The target is acyl carrier protein from Burkholderiales bacterium.

Target sequence: MLTVDALAVRGIIAEGLEAGAVGIINEIRVREAFFAGTWDIRIADLDMDSLARMELSMAIEIALGVSLAASDFDRYATLGELVDMLVERTNA

Starting binder sequence: RRLREYYRRLLNLLTLLLDRAERRGSSVSEEIRERVRTLLEQFEDAEEKYEYYNEMAGDDDDDADEEFSEVLRALADRAEEVFEAI

Computed backbone of the complex, before any changes:
């Protein structure tokens, strides 16, 4: 039974956001706080366009096997909530 | 620059969608597979225009930039439809 910890999931999300040109994740203070879990980024504040959403969804699917629609990101208030869901779903 | 990076991101997405369709095999209808093939053909056509844009029009041709931007927006819309269907 595979277990995926929150740091690994946060790394996958950060890489996907960077690939989708979501600039906020490149700010050193934001990146450090995201990985430390001390500041939770609101998904609405990411300003992802449709391509960025699809790129993040594909990065998550490739790395974790969890399929998300582009609209599914609207169901979470913060990246921390998304991380928690992905950790829970991959621990099955 | 920004258009070139957007084009490259879209190309990568389309290849990932093709890989997804192949991995899902029998669960993906032939209609959806045909839509992916059509997108790849349209993307190849856009690549020819992109290469022309880079070689002949130069960075100072606003009409070429606008035309390429319209093609990319259309491809992104089509890619989103396929993404949601798979």
């Amino acid at each position: 039974m595979l277990t995926v910890d929150a740091l690994a999931v946060r790394g996958i999300i950060a890489e996907g956001l960077e690939a989708g040109a979501v600039g906020i994740i490149n700010e050193i203070r934001v990146r450090e706080a995201f990985f430390a879990g001390t500041w939770d980024i609101r998904i609405a504040d990411l300003d992802m366009d449709s391509l960025a959403r699809m790129e993040l969804s594909m990065a998550i699917e490739i790395a974790l096997g969890v399929s998300l629609a582009a609209s599914d990101f609207d169901r979470y208030a913060t990246l921390g909530e998304l991380v928690d869901m992905l950790v829970e779903r991959t621990n099955a | 620059r920004r258009l070139r990076e957007y084009y490259r991101r879209l190309l990568n997405l389309l290849t990932l969608l093709l890989d997804r369709a192949e991995r899902r095999g029998s669960s993906v209808s032939e209609e959806i597979r045909e839509r992916v093939r059509t997108l790849l053909e349209q993307f190849e056509d856009a690549e020819e225009k992109y290469e022309y844009y880079n070689e002949m029009a130069g960075d100072d041709d606003d009409d070429a930039d606008e035309e390429f931007s319209e093609v990319l927006r259309a491809l992104a819309d089509r890619a989103e439809e396929v993404f949601e269907a798979i």

All structures and outcomes here are computed predictions, with no assay behind them.

The first design makes the mutation R9K in the starting binder. Arg9, on helix 1, forms a salt bridge with target Glu55, hydrogen-bonds to the Gly20 backbone and lies against Ala21 and Leu51. Under R9K, interaction with the target is predicted to be strongly disfavoured, and the model cannot place the binder reliably. Lysine keeps the charge but is shorter and offers fewer hydrogen bonds, which may matter in this setting. The starting binder remains the incumbent, the best design so far.

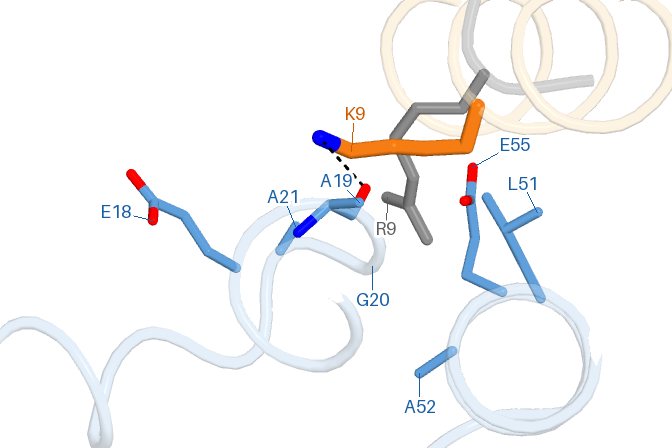
R9K near target Gly20, Leu51 and Glu55, with the old side chain gray, the new one orange and target residues blue. Each close-up shows one of several predicted models, with close polar atoms joined by dashes; the discussion ignores those that don't recur across predictions.

E84D shortens a helix 3 residue that has no lasting contact with the target. Predicted affinity after E84D stands above that of the incumbent. Asp84 rests against target Ala69 and Ala70 and hydrogen-bonds to the backbone of Ala70 and Ser71, as well as the Ser71 side chain. The shorter acid probably holds its carboxylate where the start of this target helix can donate hydrogen bonds. Binder Asp77 and Ala79 also gain contacts, while Arg23 and Arg24 lose polar ones. E84D is carried forward.

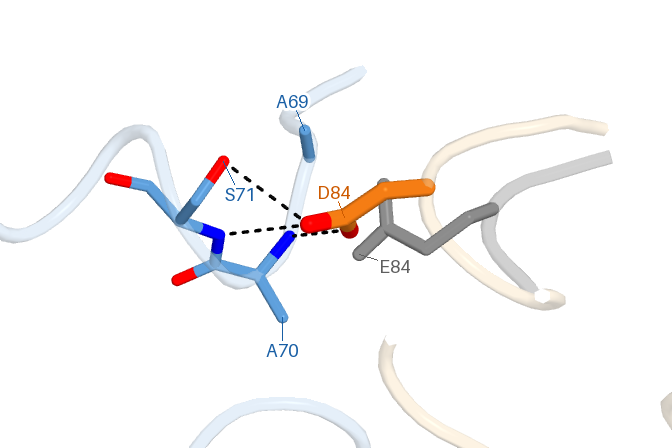
E84D beside target Ala69, Ala70 and Ser71.

A76T alters a helix 3 alanine that only grazes target Ser50, Leu51 and Met54. Predicted binding after A76T remains comparable. Thr76 is just as peripheral, so its extra bulk seems to add nothing, and a few neighbouring contacts lapse. The incumbent stays.

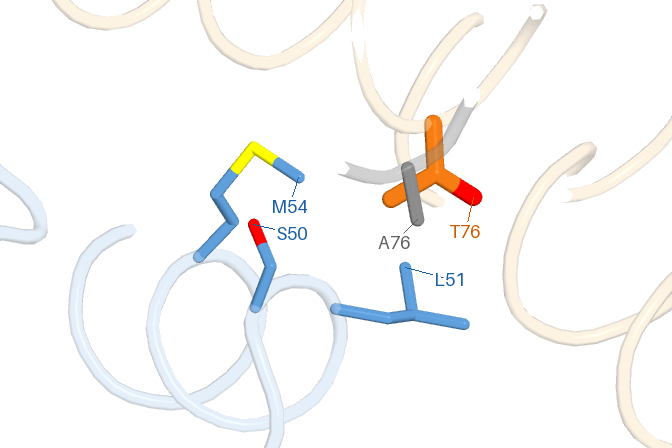
A76T near target Ser50, Leu51 and Met54.

Next comes L10M+R24I+F83N. Binder Leu10 sits against target Leu51, Arg24 brushes Glu61, and Phe83 covers Met54, Ser57, Met58 and Ala70. Under this variant, the predicted interaction is heavily disfavoured, and no dependable complex emerges. Putting a small polar amide on a largely nonpolar patch is a plausible cause, though the three mutations cannot be separated here. None is kept.

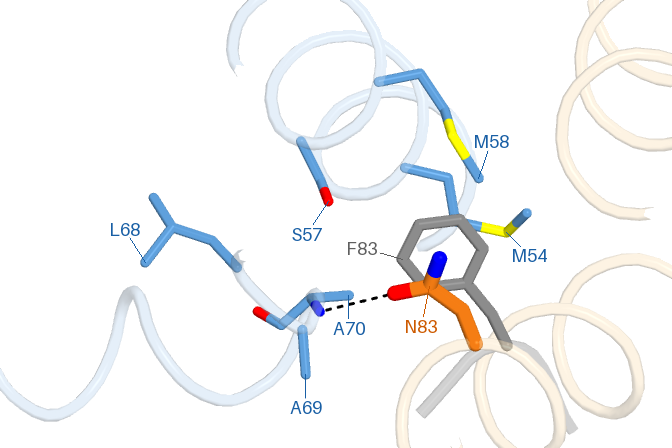
F83N with target Met54, Ser57, Met58 and Ala70.

Y6R+L13V+L16F reworks helix 1, where Tyr6 touches target Leu51, Leu13 touches Leu51 and Met54, and Leu16 touches Met58. Modelled affinity stands above the incumbent's. Arg6 makes only slight contact with Leu51, Val13 lies against Met54 and Met58, and Phe16 spreads over Met58, Glu61 and Ile62. A smaller side chain one turn from a larger one may fit the methionine surface better, but no single mutation can be credited. All three enter the incumbent.

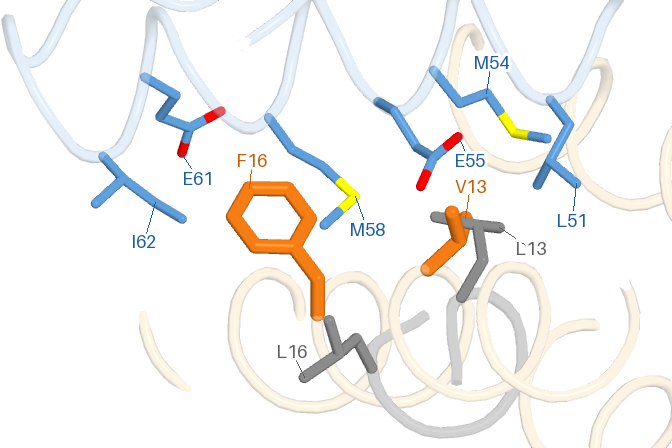
L13V and L16F among target Leu51, Met54, Met58, Glu61 and Ile62.

In R9K+L17I+D45E, binder Arg9 starts with its bonds to target Gly20 and Glu55, while Leu17 and Asp45 make no regular target contact. Predicted binding improves. Lys9 gives up Glu55, hydrogen-bonds to the Ala19 backbone and stays against Leu51. Binder Arg6 now forms a salt bridge with target Asp49 and settles against Leu51, while Ile17 and Glu45 stay off the interface. R9K alone was very costly in the starting binder, so its effect seems to depend on context, perhaps on having Arg6 as a second anchor. This design becomes the incumbent.

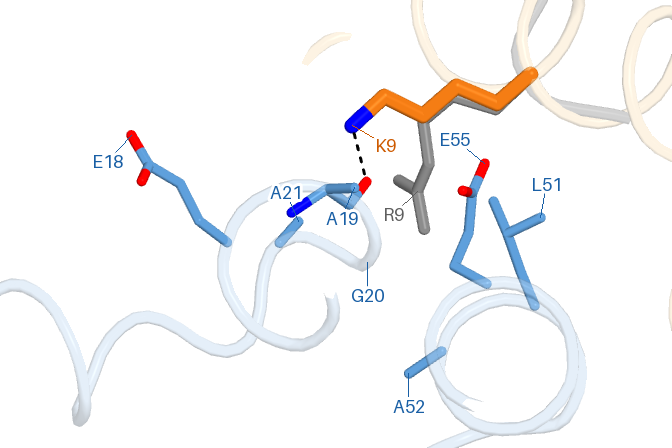
R9K near target Ala19, Gly20, Leu51 and Glu55.

V13M+F16L+D84G changes two binder residues that rest on target Met58, along with the aspartate bonded to Ala70 and Ser71. Interaction is predicted to be strongly disfavoured. The binder shifts: Met13 moves to target Ser50, Leu51 and Met54, Leu16 lies over Met54, Glu55 and Met58, and Gly84 merely skims Ala69. Losing the aspartate's hydrogen bonds while reshaping helix 1 probably unseats the earlier arrangement. The mutations are dropped.

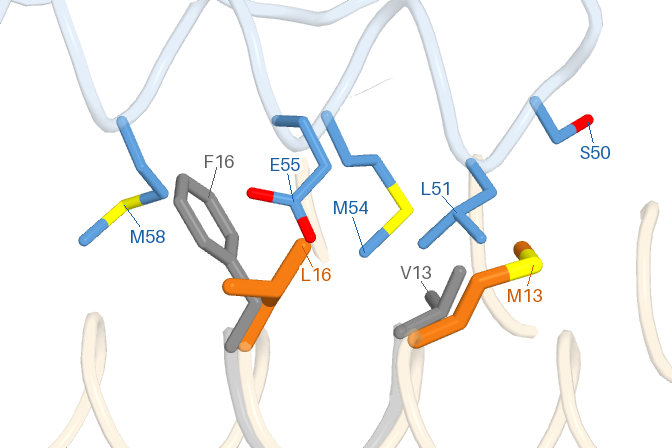
F16L and V13M near target Leu51, Met54 and Met58, with the old binder overlaid on the new pose.

A76R+E80R+D84E falls entirely on helix 3. Ala76 is peripheral, Glu80 hydrogen-bonds to target Ser50 and pairs with Arg53, and Asp84 holds Ala70 and Ser71. Computed affinity stands far below the incumbent's. Both new arginines touch Ser50 and Glu84 keeps the hydrogen bonds, but the Arg53 salt bridge is gone, as is the one from binder Arg6 to target Asp49. Positive charge near target Arg53 is a likely liability. The incumbent is unchanged.

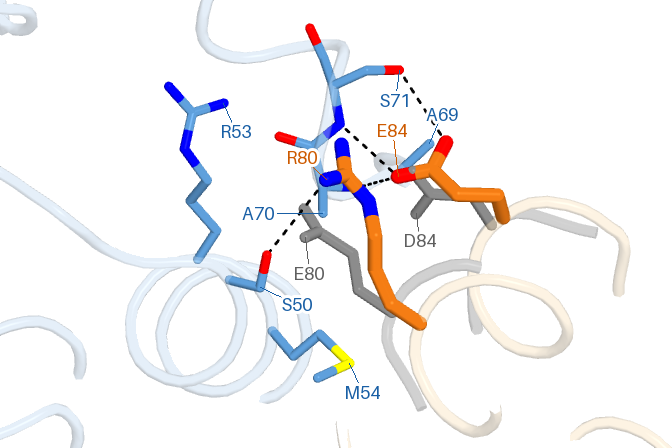
E80R and D84E with target Ser50, Arg53, Ala70 and Ser71.

R20Y+A79L+E80L replaces binder Arg20, which pairs with target Glu61, Ala79, which touches Met54, and Glu80, the partner of Ser50 and Arg53. Predicted binding deteriorates sharply. Both leucines touch Met54, but Leu80 cannot make the glutamate's polar bonds, and Tyr20 finds no stable partner. Nonpolar bulk apparently does not repay the lost salt bridges, and the design is set aside.

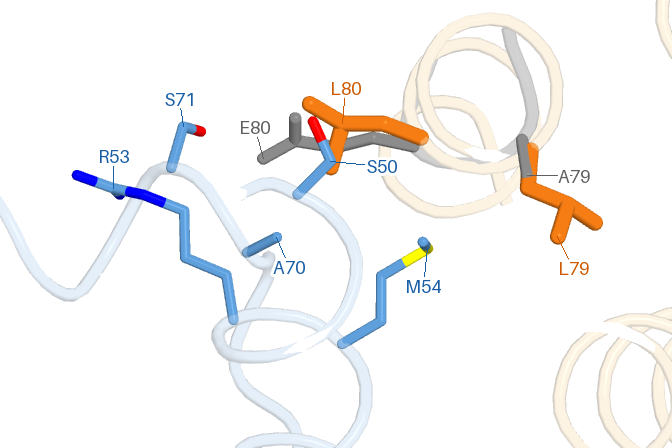
E80L and A79L near target Ser50, Arg53 and Met54.

A79W puts a large ring in place of the binder alanine touching target Met54. Under A79W, the modelled interaction is greatly disfavoured. Trp79 still meets Met54 but gains no other partner, and binder Glu80 loses its contact with that methionine. The space probably suits only a small side chain, so Ala79 stays.

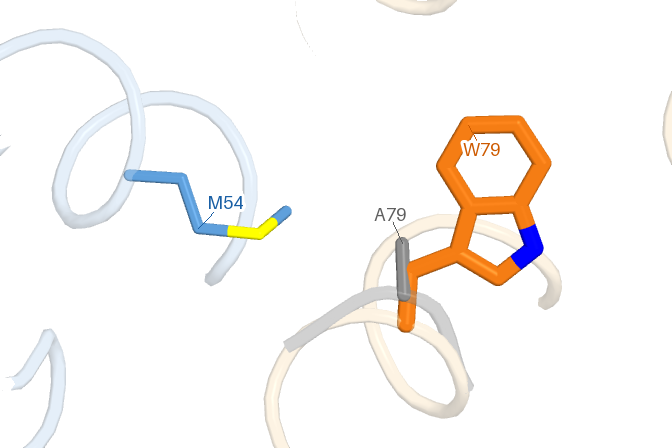
A79W beside target Met54.

L10H+F83Y+D84S changes the binder leucine against target Leu51, the phenylalanine over Met54 and Met58, and the aspartate at Ala70 and Ser71. Expected affinity stands far below that of the incumbent. The binder sits differently, with His10 still at Leu51, Tyr83 displaced to Ser50, Leu51 and Met54, and Ser84 just reaching Ser50. Helix 3 seems to lose its register when both neighbouring anchors change, although His10 may contribute. Nothing is carried forward.

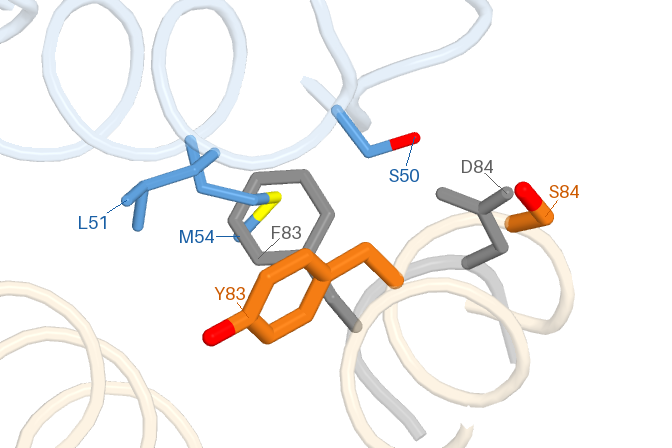
F83Y and D84S near target Ser50, Leu51 and Met54, with the old binder superimposed on the new pose.

R1S changes the binder's first residue, which has no persistent contact with the target. Predicted binding after R1S improves. Ser1 is also clear of the interface, and the contacts do not explain the gain. R1S joins the incumbent.

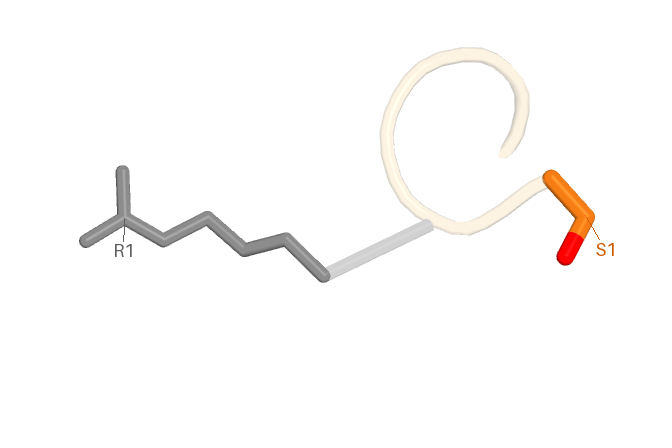
R1S, with the old binder overlaid on the new pose and no target residue close enough to draw.

R20Y is now made alone, at the binder arginine paired with target Glu61. Interaction is predicted to be strongly disfavoured. Tyr20 only brushes Glu61, while binder Phe16 loses contact with Glu61 and Arg6 with Leu51. A neutral ring cannot replace the charge pair, which may also account for part of the loss with R20Y+A79L+E80L. Arg20 is retained.

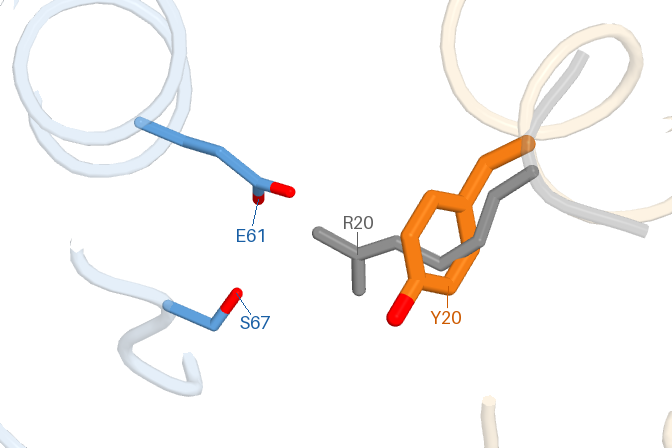
R20Y near target Glu61 and Ser67.

N12P+E44D+F83L alters two binder residues without steady contacts, plus Phe83 on its patch of target Met54, Ser57, Met58 and Ala70. Modelled affinity stands far below the incumbent's. Leu83 reaches only Met54, Pro12 grazes Met58, and Asp44 stays away from the target. Both the reduced coverage and a proline inside helix 1 could be responsible. The incumbent holds.

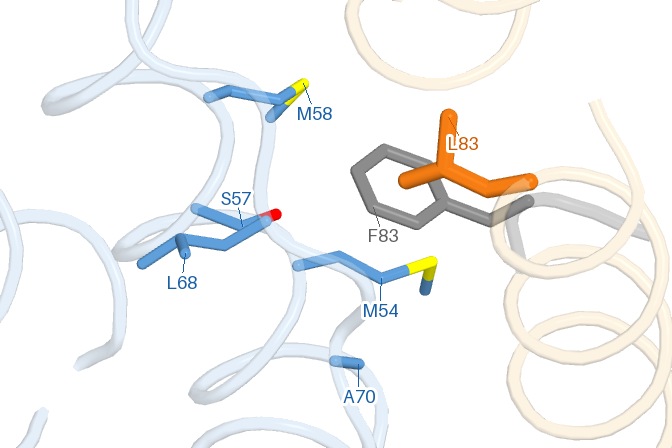
F83L with target Met54, Ser57, Met58 and Ala70.

L10M on its own replaces the binder leucine resting on target Leu51. Predicted binding deteriorates. Met10 makes only glancing contact with Leu51, and binder Lys9 loses its contact there too. Branched leucine probably fills this spot better than flexible methionine, and it is kept.

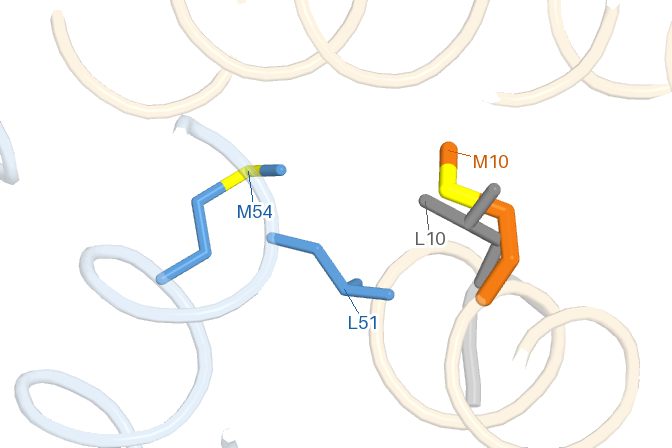
L10M near target Leu51 and Met54.

F83P substitutes the binder ring that spans target Met54, Ser57, Met58 and Ala70. Under F83P, the computed interaction is severely disfavoured, and the binder's placement becomes uncertain. Proline removes the broad nonpolar face and may also distort helix 3 beside Asp84. Phe83 stays.

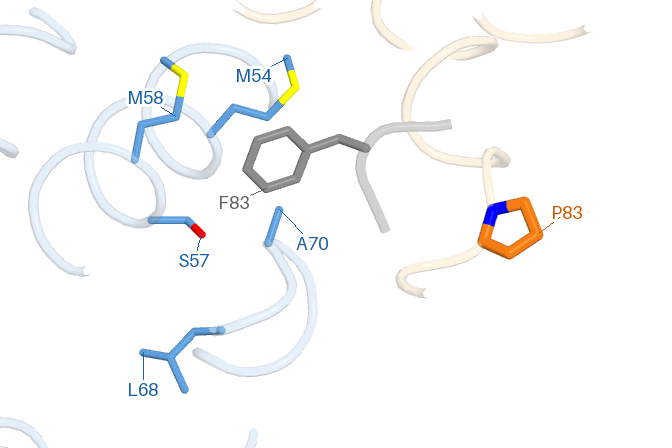
F83P, overlaid on the earlier design's pose, near target Met54, Ser57, Met58 and Ala70.

L10I+F83E+D84T again changes the binder's contacts with target Leu51, the methionine patch, and Ala70 and Ser71. Predicted affinity stands far below the incumbent's, with no trustworthy binding geometry. A charge on the nonpolar patch and the loss of the carboxylate at position 84 are both likely costs, though neither is isolated. The design is discarded.

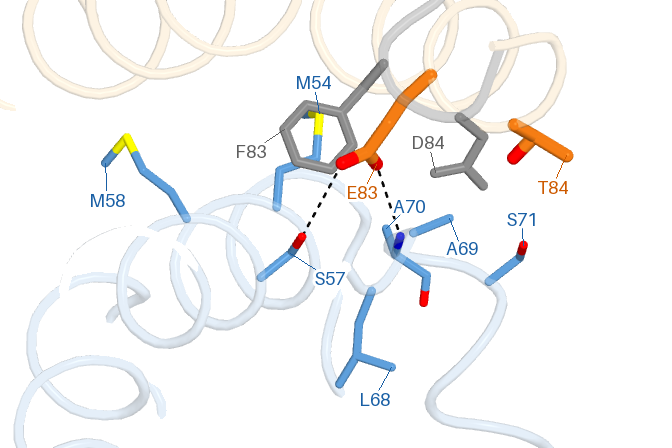
F83E and D84T near target Met54, Met58, Ala70 and Ser71.

R6H+D77V+F83T replaces binder Arg6, paired with target Asp49, Asp77, hydrogen-bonded to Ser50, and Phe83, lying over the methionines. Predicted binding deteriorates greatly, and the model settles on no reliable arrangement. Mostly neutral histidine, nonpolar valine and small threonine each lack what the old residue supplied, so the loss may be shared. The incumbent is retained.

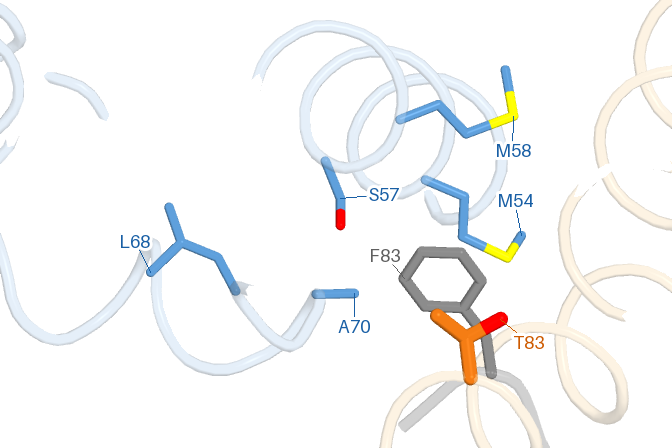
F83T with target Met54, Ser57, Met58 and Ala70.

The best design overall carries R1S+Y6R+R9K+L13V+L16F+L17I+D45E+E84D. It is predicted to bind far better than the starting binder, and its interface is modelled with confidence.

Final binder sequence: SRLRERYRKLLNVLTFILDRAERRGSSVSEEIRERVRTLLEQFEEAEEKYEYYNEMAGDDDDDADEEFSEVLRALADRAEEVFDAI

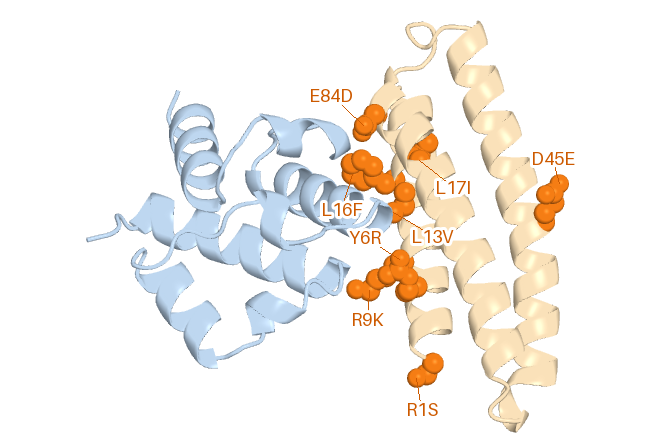
The final complex, with the target pale blue, the binder pale orange and side chains that differ from the start as orange spheres.

Against this target, the predictions favour a nonpolar centre over Leu51, Met54 and Met58, supplied by binder Leu10, Val13, Phe16, a small Ala79 and Phe83. Every design that replaces Phe83 fares far worse, although only proline is tested alone.

Around that centre, they favour matched polar partners. Binder Arg20 pairs with target Glu61, and a short acid at position 84 bonds to Ala70 and Ser71; single mutations support both. Binder Glu80 pairs with target Arg53 and shares Ser50 with Asp77, while Arg6 pairs with Asp49, though these positions are changed only in combinations. Position 9 needs care, since lysine is accommodated in a later background but not in the starting one.

The predictions argue against tryptophan at binder position 79, methionine at 10, tyrosine at 20 and proline at 83. Less directly, they also discourage removing or reversing the negative charges at 80 and 84.